Designing a nanobody against a Flavobacteriales UPF0102 protein

The target is the UPF0102 protein DCF89_09415 from Flavobacteriales, or possibly one domain of it. The site takes in strands, a neighboring helix and the chain's C-terminal end.

Target: MTRKSAHIAIGRKGEIIALEHLRRQGHEILTTNWRHGKGELDIVSTMDQFIIITEVKTRSDSKYGEPHEDVDNRKQELLEETAEAYVNENCIDLELRFDIISITLQPQLLIDHIEDAF

Starting nanobody: EVQLVESGGGQVETGGSLRLSCQASGSISSIYPTAWFRQRPGKEREFVATIKNKDDRTTYGSSVKGRFTISRDNAKSTVYLQMNSLKPEDTAVYYCYAYYSGGDSWGQGTQVTVSS

Predicted complex (target, then binder):
Amino acid sequence: MTRKSAHIAIGRKGEIIALEHLRRQGHEILTTNWRHGKGELDIVSTMDQFIIITEVKTRSDSKYGEPHEDVDNRKQELLEETAEAYVNENCIDLELRFDIISITLQPQLLIDHIEDAF
Amino acid sequence: EVQLVESGGGQVETGGSLRLSCQASGSISSIYPTAWFRQRPGKEREFVATIKNKDDRTTYGSSVKGRFTISRDNAKSTVYLQMNSLKPEDTAVYYCYAYYSGGDSWGQGTQVTVSS
Repeated sequence: MTRKSAHIAIGRKGEIIALEHLRRQGHEILTTNWRHGKGELDIVSTMDQFIIITEVKTRSDSKYGEPHEDVDNRKQELLEETAEAYVNENCIDLELRFDIISITLQPQLLIDHIEDAF
Repeated sequence: EVQLVESGGGQVETGGSLRLSCQASGSISSIYPTAWFRQRPGKEREFVATIKNKDDRTTYGSSVKGRFTISRDNAKSTVYLQMNSLKPEDTAVYYCYAYYSGGDSWGQGTQVTVSS
């Protein structure tokens, strides 16, 4: 097992925690890690007449993210395009909502959920 | 890397007002979602407010809706939380959060204490 395997395990642990959180909030999980073209949707769920796309950010401790990137708009645009593809492929006529769940594992588990983030 | 610096916390009487500021530094421009969270004594951290990065649409936690207002000044890379009609229950450490394509960042927090 390598450093990549440890990183994948942290990300998967975060996804499981986020799924449990969403279910406790009343979401029905439709799919996870759904891919289309260059895009990926971490968690797709439904609640209250919405299709909700949740981005999961997991960190092993309270440290901050990677160096600056000038492409925040590209990430958001890609997610929006991928979500549109999902609803089109599944013939869904519900409004899209985008959420963020931030998970910090150490020193203790913190779950921070931002509804309708973008 | 993006660093967030909160300011504006302090002590205020019930019914009073405070304005918190969160200034982003580093190479991120003003295009990112920004949110406020708080942790009340003995409670888990909870969502307070967010403002969207492409427009100025805002969302609030139920306990603060109608009393708190989040706003943004893109020229200063700063997000504000105007807190009005403060109650003792609003006593908490308030945290700023930013999401961007390379990751996310949390501030260190600023203490707000609302006295009777």

Numbering runs sequentially along each chain and follows no antibody scheme. No experiments stand behind the structures or binding outcomes here; all are computed predictions. Every edit is to the nanobody and is made on the running best, initially the starting design.

1. The first mutant has asparagine in place of Tyr99, a CDR3 residue that hydrogen-bonds to target Glu55 and lies against target Lys57 and Ile100. Its predicted affinity is lower than the starting design's. No reliable pose emerges, perhaps because asparagine is too short to reach those partners in this arrangement.

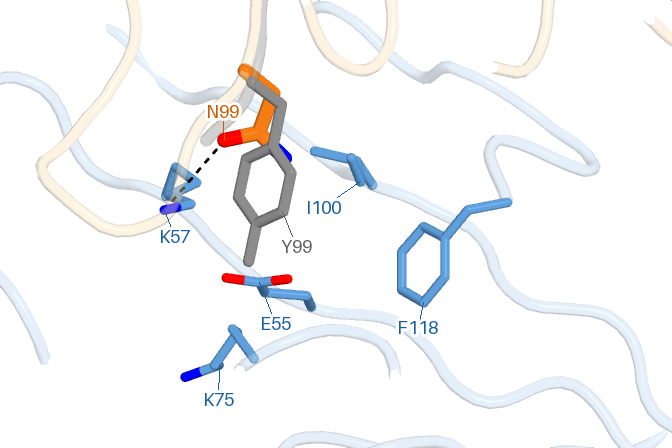
Asparagine in place of Tyr99 near target Glu55, Lys57 and Ile100, with the old side chain gray, the new one orange and target residues blue. In every panel, a dashed line is a polar contact in that particular model; some don't hold up in repeat predictions, and the text doesn't count them.

2. Alanine goes in place of Pro33, which rests on target Phe118 from CDR1. The edit is predicted to enhance affinity and is carried forward. The nanobody shifts, and Ala33 meets target Ala117. Binder Tyr32 gains a hydrogen bond to target Asn73, and binder Phe47 and Thr50 engage target Glu115. Binder Ala35 and Thr50 leave target Ile114, and binder Lys52 stops touching target Ala117. Removing the rigid proline ring may allow this new seating.

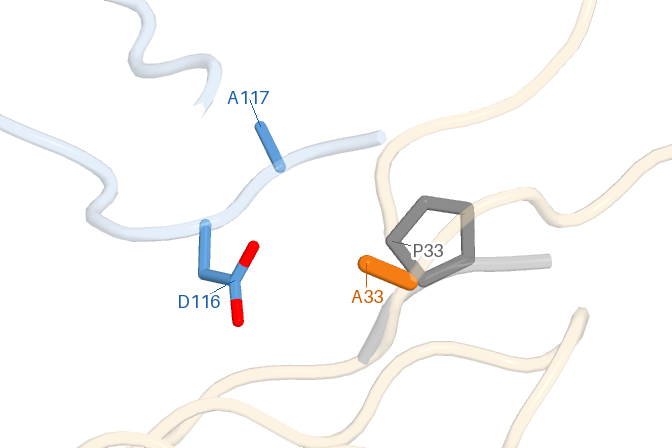
Alanine in place of Pro33 near target Asp116 and Ala117, with the old binder overlaid on the new pose.

3. This mutant has asparagine in place of both Thr59 and Gly102. In CDR2, Thr59 touches target Glu115 and hydrogen-bonds to target Asp116; in CDR3, Gly102 makes a backbone-to-backbone hydrogen bond with target Val71. The binder is expected to bind far less tightly. It has no dependable pose, and either edit could be responsible.

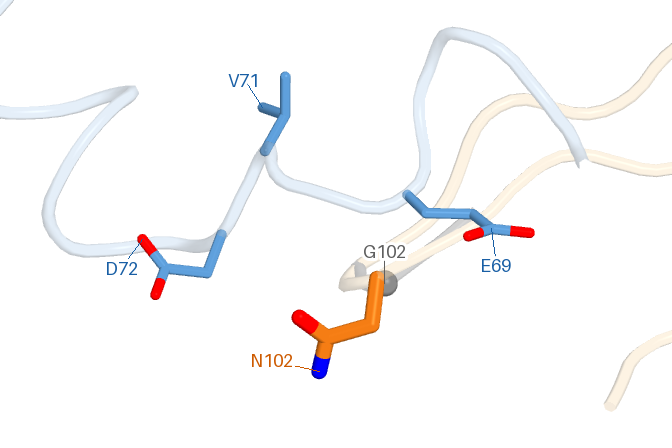
Asparagine in place of Gly102, overlaid on the earlier pose near target Glu69, Val71 and Asp72.

4. Next is arginine in place of Lys52, a CDR2 residue that lies against target Asp116 and Phe118, salt-bridging the first and hydrogen-bonding to the second's backbone. Modelled affinity is much lower than the running best's. The pose becomes uncertain although the charge is conserved, and the contacts don't explain why.

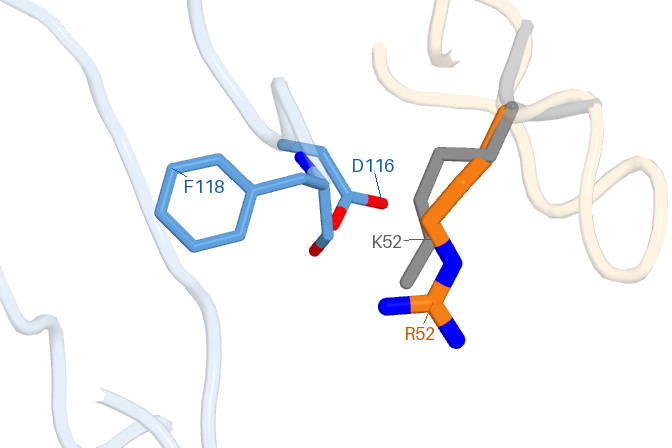
Arginine in place of Lys52, overlaid on the earlier pose near target Asp116 and Phe118.

5. Alanine goes in place of Arg57 in CDR2, which forms salt bridges with target Glu95 and Asp116 and a hydrogen bond to the backbone of target Leu96. This is predicted to reduce affinity sharply. No convincing complex forms, presumably because a methyl group supplies neither charge nor hydrogen bonds.

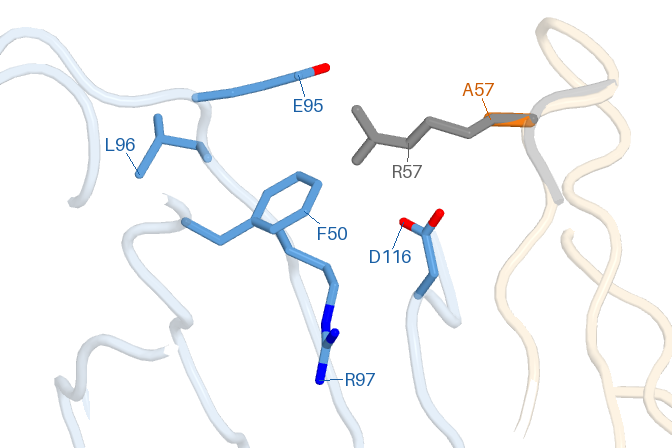
Alanine in place of Arg57, overlaid on the earlier pose near target Glu95, Leu96 and Asp116.

6. With asparagine in place of Ala33, which sits against target Ala117, the nanobody is expected to bind much less tightly. Its placement is unresolved. A larger, polar side chain probably fits poorly in this close contact.

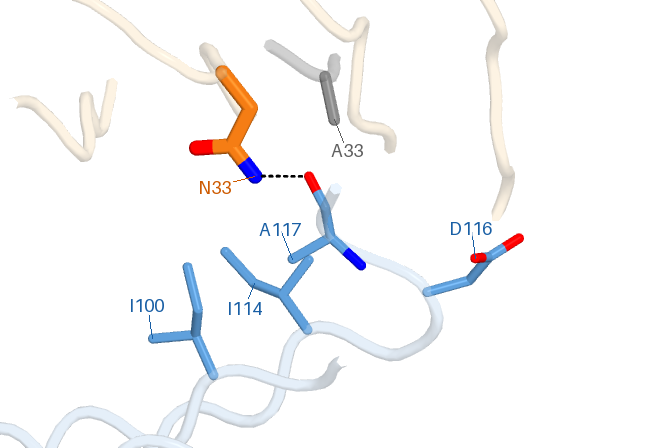
Asparagine in place of Ala33 near target Ile100, Ile114 and Ala117.

7. Here histidine goes in place of Arg57, the partner of target Glu95, Leu96 and Asp116. Computed affinity falls far below the running best's, with no trustworthy pose. Histidine is shorter and mostly neutral, so it likely cannot bridge the acidic residues.

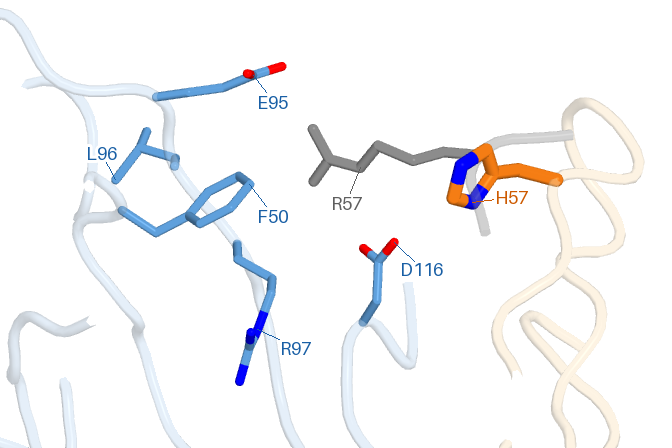
Histidine in place of Arg57 near target Glu95, Leu96 and Asp116.

8. Phenylalanine in place of Ala33, the neighbor of target Ala117, is predicted to reduce affinity greatly. The model settles on no clear pose. Together with the asparagine result, this suggests that size is a problem here whatever the polarity.

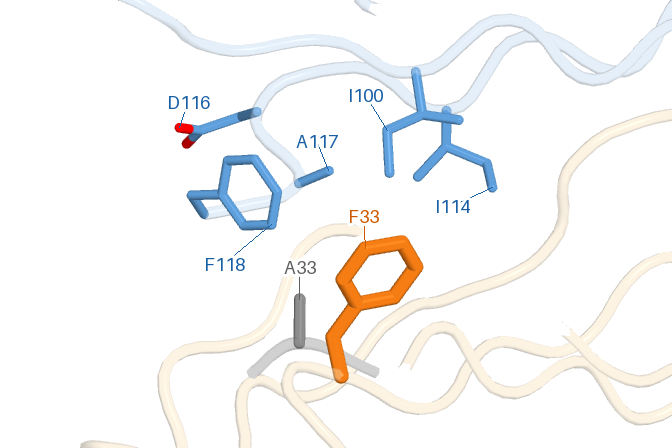
Phenylalanine in place of Ala33 near target Ile100, Ala117 and Phe118.

9. This mutant has phenylalanine in place of Tyr32, a CDR1 residue that hydrogen-bonds to target Asn73 through both its side chain and backbone and leans on target Gln76 and Phe118. It is expected to bind more tightly and becomes the running best. Phe32 gives up the hydrogen bonds, keeps the packing and adds target Val71. Binder Lys54 gains a salt bridge to target Glu80, while binder Tyr99 loses touch with target Ala117. The ring may nestle better among nonpolar neighbors without its hydroxyl.

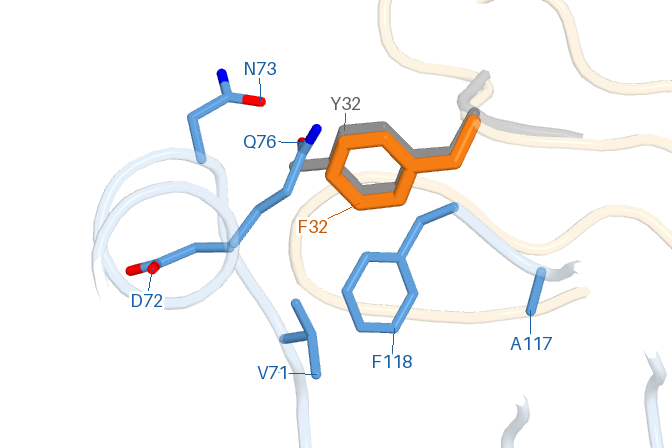
Phenylalanine in place of Tyr32 near target Val71, Asn73, Gln76 and Phe118.

10. Histidine goes in place of Gly102, whose backbone pairs with that of target Val71. Predicted affinity is far lower, and no firm pose is found. Such a close backbone approach may need glycine's flexibility or its lack of a side chain.

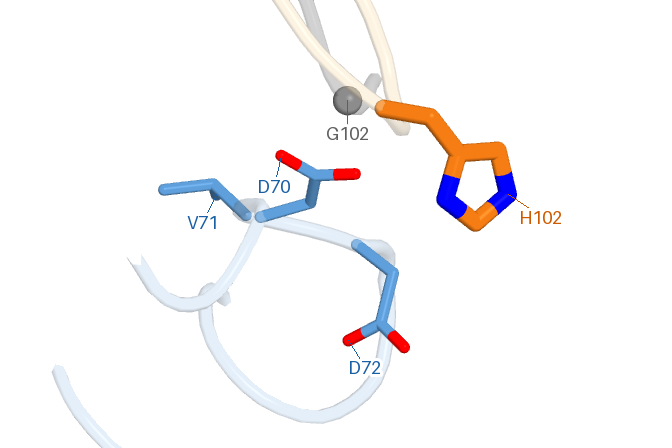
Histidine in place of Gly102 near target Asp70, Val71 and Asp72.

11. Now lysine goes in place of Phe32, which contacts target Val71, Gln76 and Phe118, and leucine in place of Arg57, which holds target Glu95, Leu96 and Asp116. The pair is predicted to reduce affinity severely, leaving no reliable pose. Losing the arginine could be enough, given the earlier mutants, so lysine's own effect is unknown.

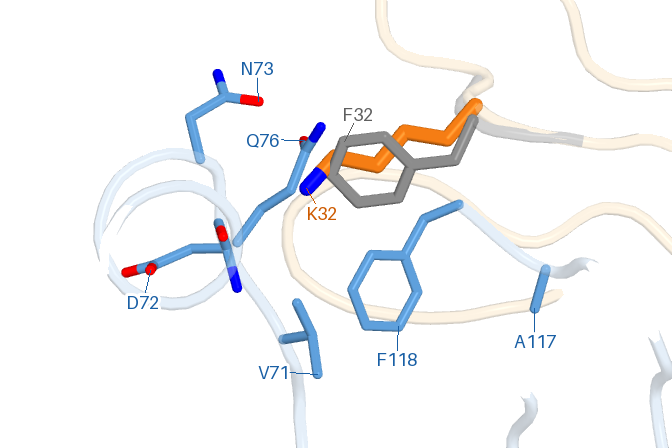
Lysine in place of Phe32, overlaid on the earlier pose near target Val71, Gln76 and Phe118.

12. This mutant combines leucine in place of Phe32 with phenylalanine in place of Tyr99. Phe32 touches target Val71, Gln76 and Phe118; Tyr99 now touches target Val71, Ile100 and Phe118 and hydrogen-bonds to the Val71 backbone. The nanobody is expected to bind far less tightly. Its pose is in doubt, and the loss of a ring at one position cannot be separated from the loss of a hydroxyl at the other.

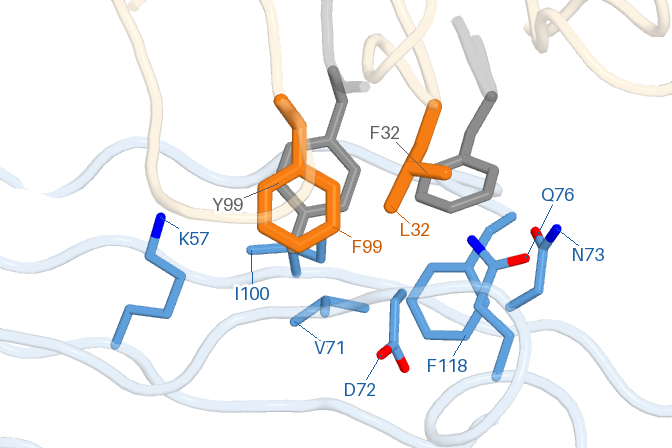
Leucine in place of Phe32 and phenylalanine in place of Tyr99 near target Val71, Gln76, Ile100 and Phe118.

13. Arginine goes in place of Lys52, and phenylalanine in place of Tyr100 in CDR3. At this stage Lys52 lies against target Asp116 and Phe118 and salt-bridges the aspartate, while Tyr100 only grazes target Val71. Modelled affinity is higher, and both edits are kept. Arg52 retains lysine's contacts and adds a hydrogen bond to the target Phe118 backbone; Phe100 remains peripheral. That bond may help, but neither edit can take the credit alone. Arginine fared badly in mutant 4, so its value seems to depend on Phe32, Phe100 or both.

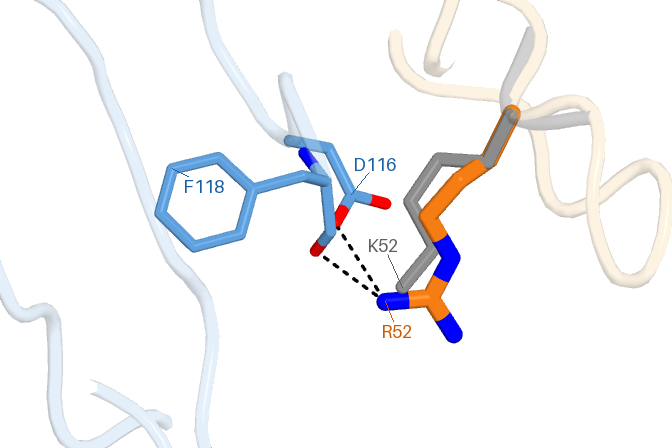
Arginine in place of Lys52 near target Asp116 and Phe118.

14. Tyrosine in place of Ser101, a CDR3 residue hydrogen-bonded to the backbone of target Asn73, is predicted to reduce affinity steeply. No dependable pose results. The ring probably crowds the target and carries the hydroxyl too far out to keep the bond.

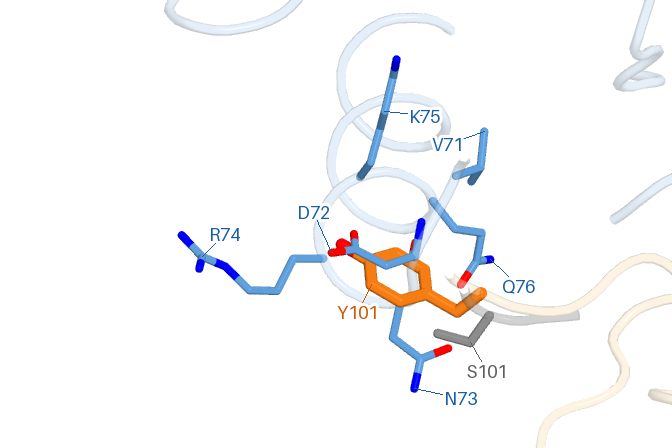
Tyrosine in place of Ser101, overlaid on the earlier pose near target Asp72, Asn73 and Arg74.

15. Asparagine goes in place of Tyr99, which currently contacts target Val71 and Ile100 and hydrogen-bonds to the Val71 backbone. The mutant is expected to bind more tightly and becomes the running best. Asn99 exchanges those contacts for a hydrogen bond to the backbone of target Ala117. The same edit lost ground in mutant 1; the shifted pose and intervening edits have plausibly brought a partner within the short amide's reach.

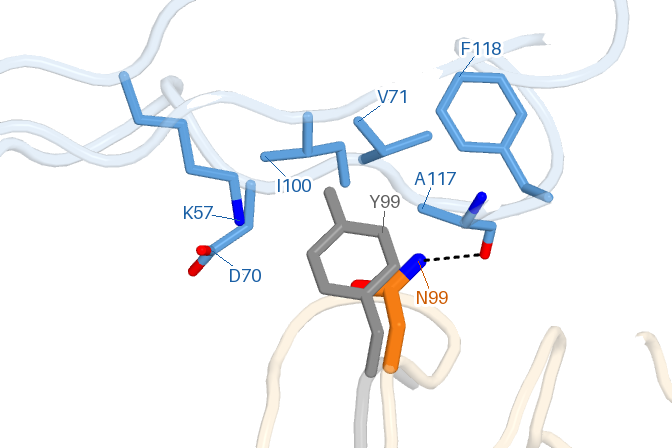
Asparagine in place of Tyr99 near target Val71, Ile100 and Ala117.

16. Glycine goes in place of Asp56, a CDR2 residue with no lasting target contact. Predicted affinity is about the same, so the running best stands. Glycine makes no steady contact either, which likely explains the indifference.

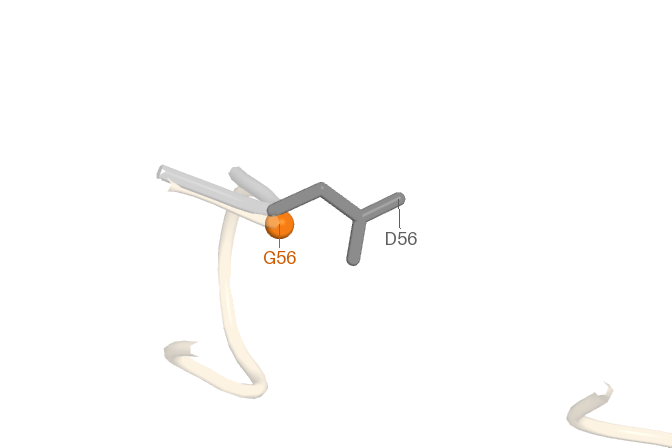
Glycine in place of Asp56, with no target residue close enough to draw.

17. Threonine in place of Ile28, a CDR1 residue that stays clear of the target, is predicted to roughly preserve affinity and is not kept. Threonine also stays clear, so the added polarity apparently matters little.

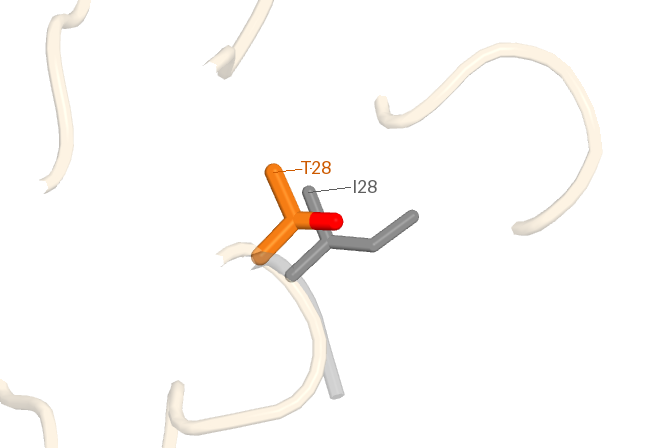
Threonine in place of Ile28, with no target residue nearby to show.

18. Phenylalanine goes in place of Ala33, still against target Ala117, this time on the updated design. The nanobody is expected to bind much less tightly and lacks a convincing pose. The edits since mutant 8 seem to have opened no room for a ring.

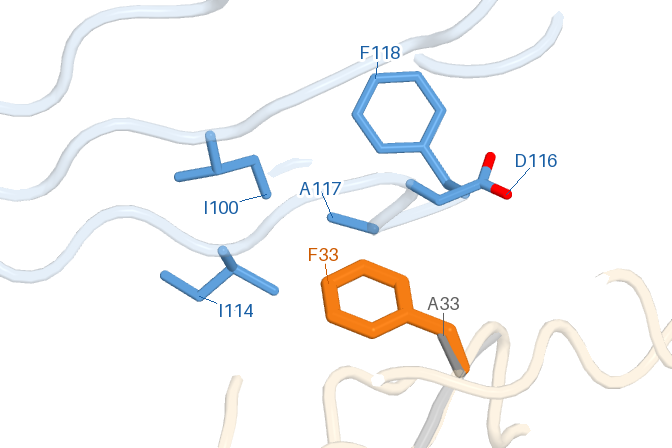
Phenylalanine in place of Ala33, overlaid on the earlier pose near target Ile100, Ala117 and Phe118.

19. Tyrosine goes in place of Arg52, which salt-bridges target Asp116 and both touches target Phe118 and hydrogen-bonds to its backbone. Computed affinity is far lower, with no clear pose. A neutral, rigid ring presumably cannot replace a flexible positive group at this acidic end of the target.

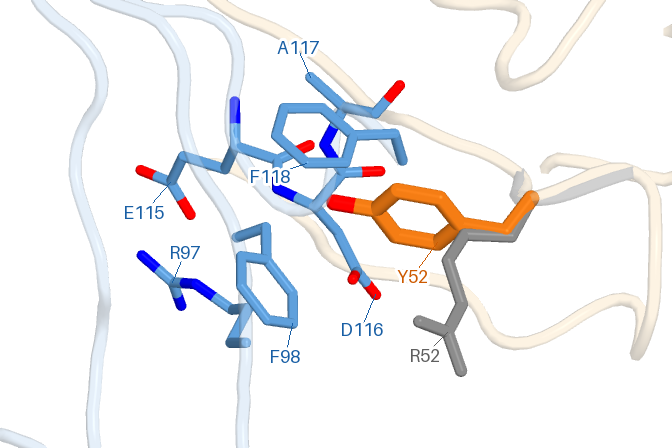
Tyrosine in place of Arg52, overlaid on the earlier pose near target Glu115, Asp116 and Phe118.

The best design overall is mutant 15, which differs from the start by Phe32, Ala33, Arg52, Asn99 and Phe100. Its predicted binding is far stronger than the starting design's, and its interface is modelled with confidence.

Final nanobody: EVQLVESGGGQVETGGSLRLSCQASGSISSIFATAWFRQRPGKEREFVATIRNKDDRTTYGSSVKGRFTISRDNAKSTVYLQMNSLKPEDTAVYYCYANFSGGDSWGQGTQVTVSS

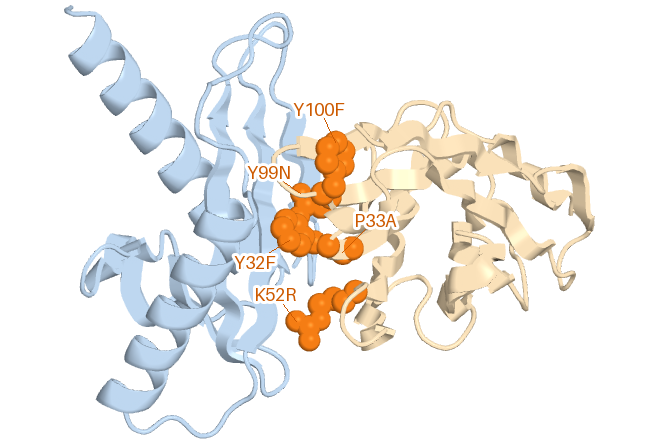
The final complex, with the target pale blue, the nanobody pale orange and the changed side chains as orange spheres.

The predictions favor positive CDR2 side chains facing the target's acidic residues: Arg57 for target Glu95 and Asp116, and Arg52, in the final context, for target Asp116 and the Phe118 backbone. In CDR1 they favor a nonpolar ring at position 32, against target Val71 and Phe118, and a small alanine at 33, against target Ala117. In CDR3 they favor compact residues that hydrogen-bond to the target's backbone: Asn99 to Ala117, Ser101 to Asn73 and Gly102 to Val71.

Other binder contacts support the model but are never tested individually. These include Lys54 with target Glu80, Arg45 and Trp106 with target Asp112, Phe37 and Tyr97 with target Ile114, and Phe47, Thr50 and Thr59 with target Glu115.

The predictions disfavor bulk at binder positions 33, 101 and 102 and loss of positive charge at 52 or 57, while the edits at 28 and 56 make little difference. They also caution against judging an edit out of context, since Arg52 and Asn99 each fare poorly on one background and belong to an improved design on another.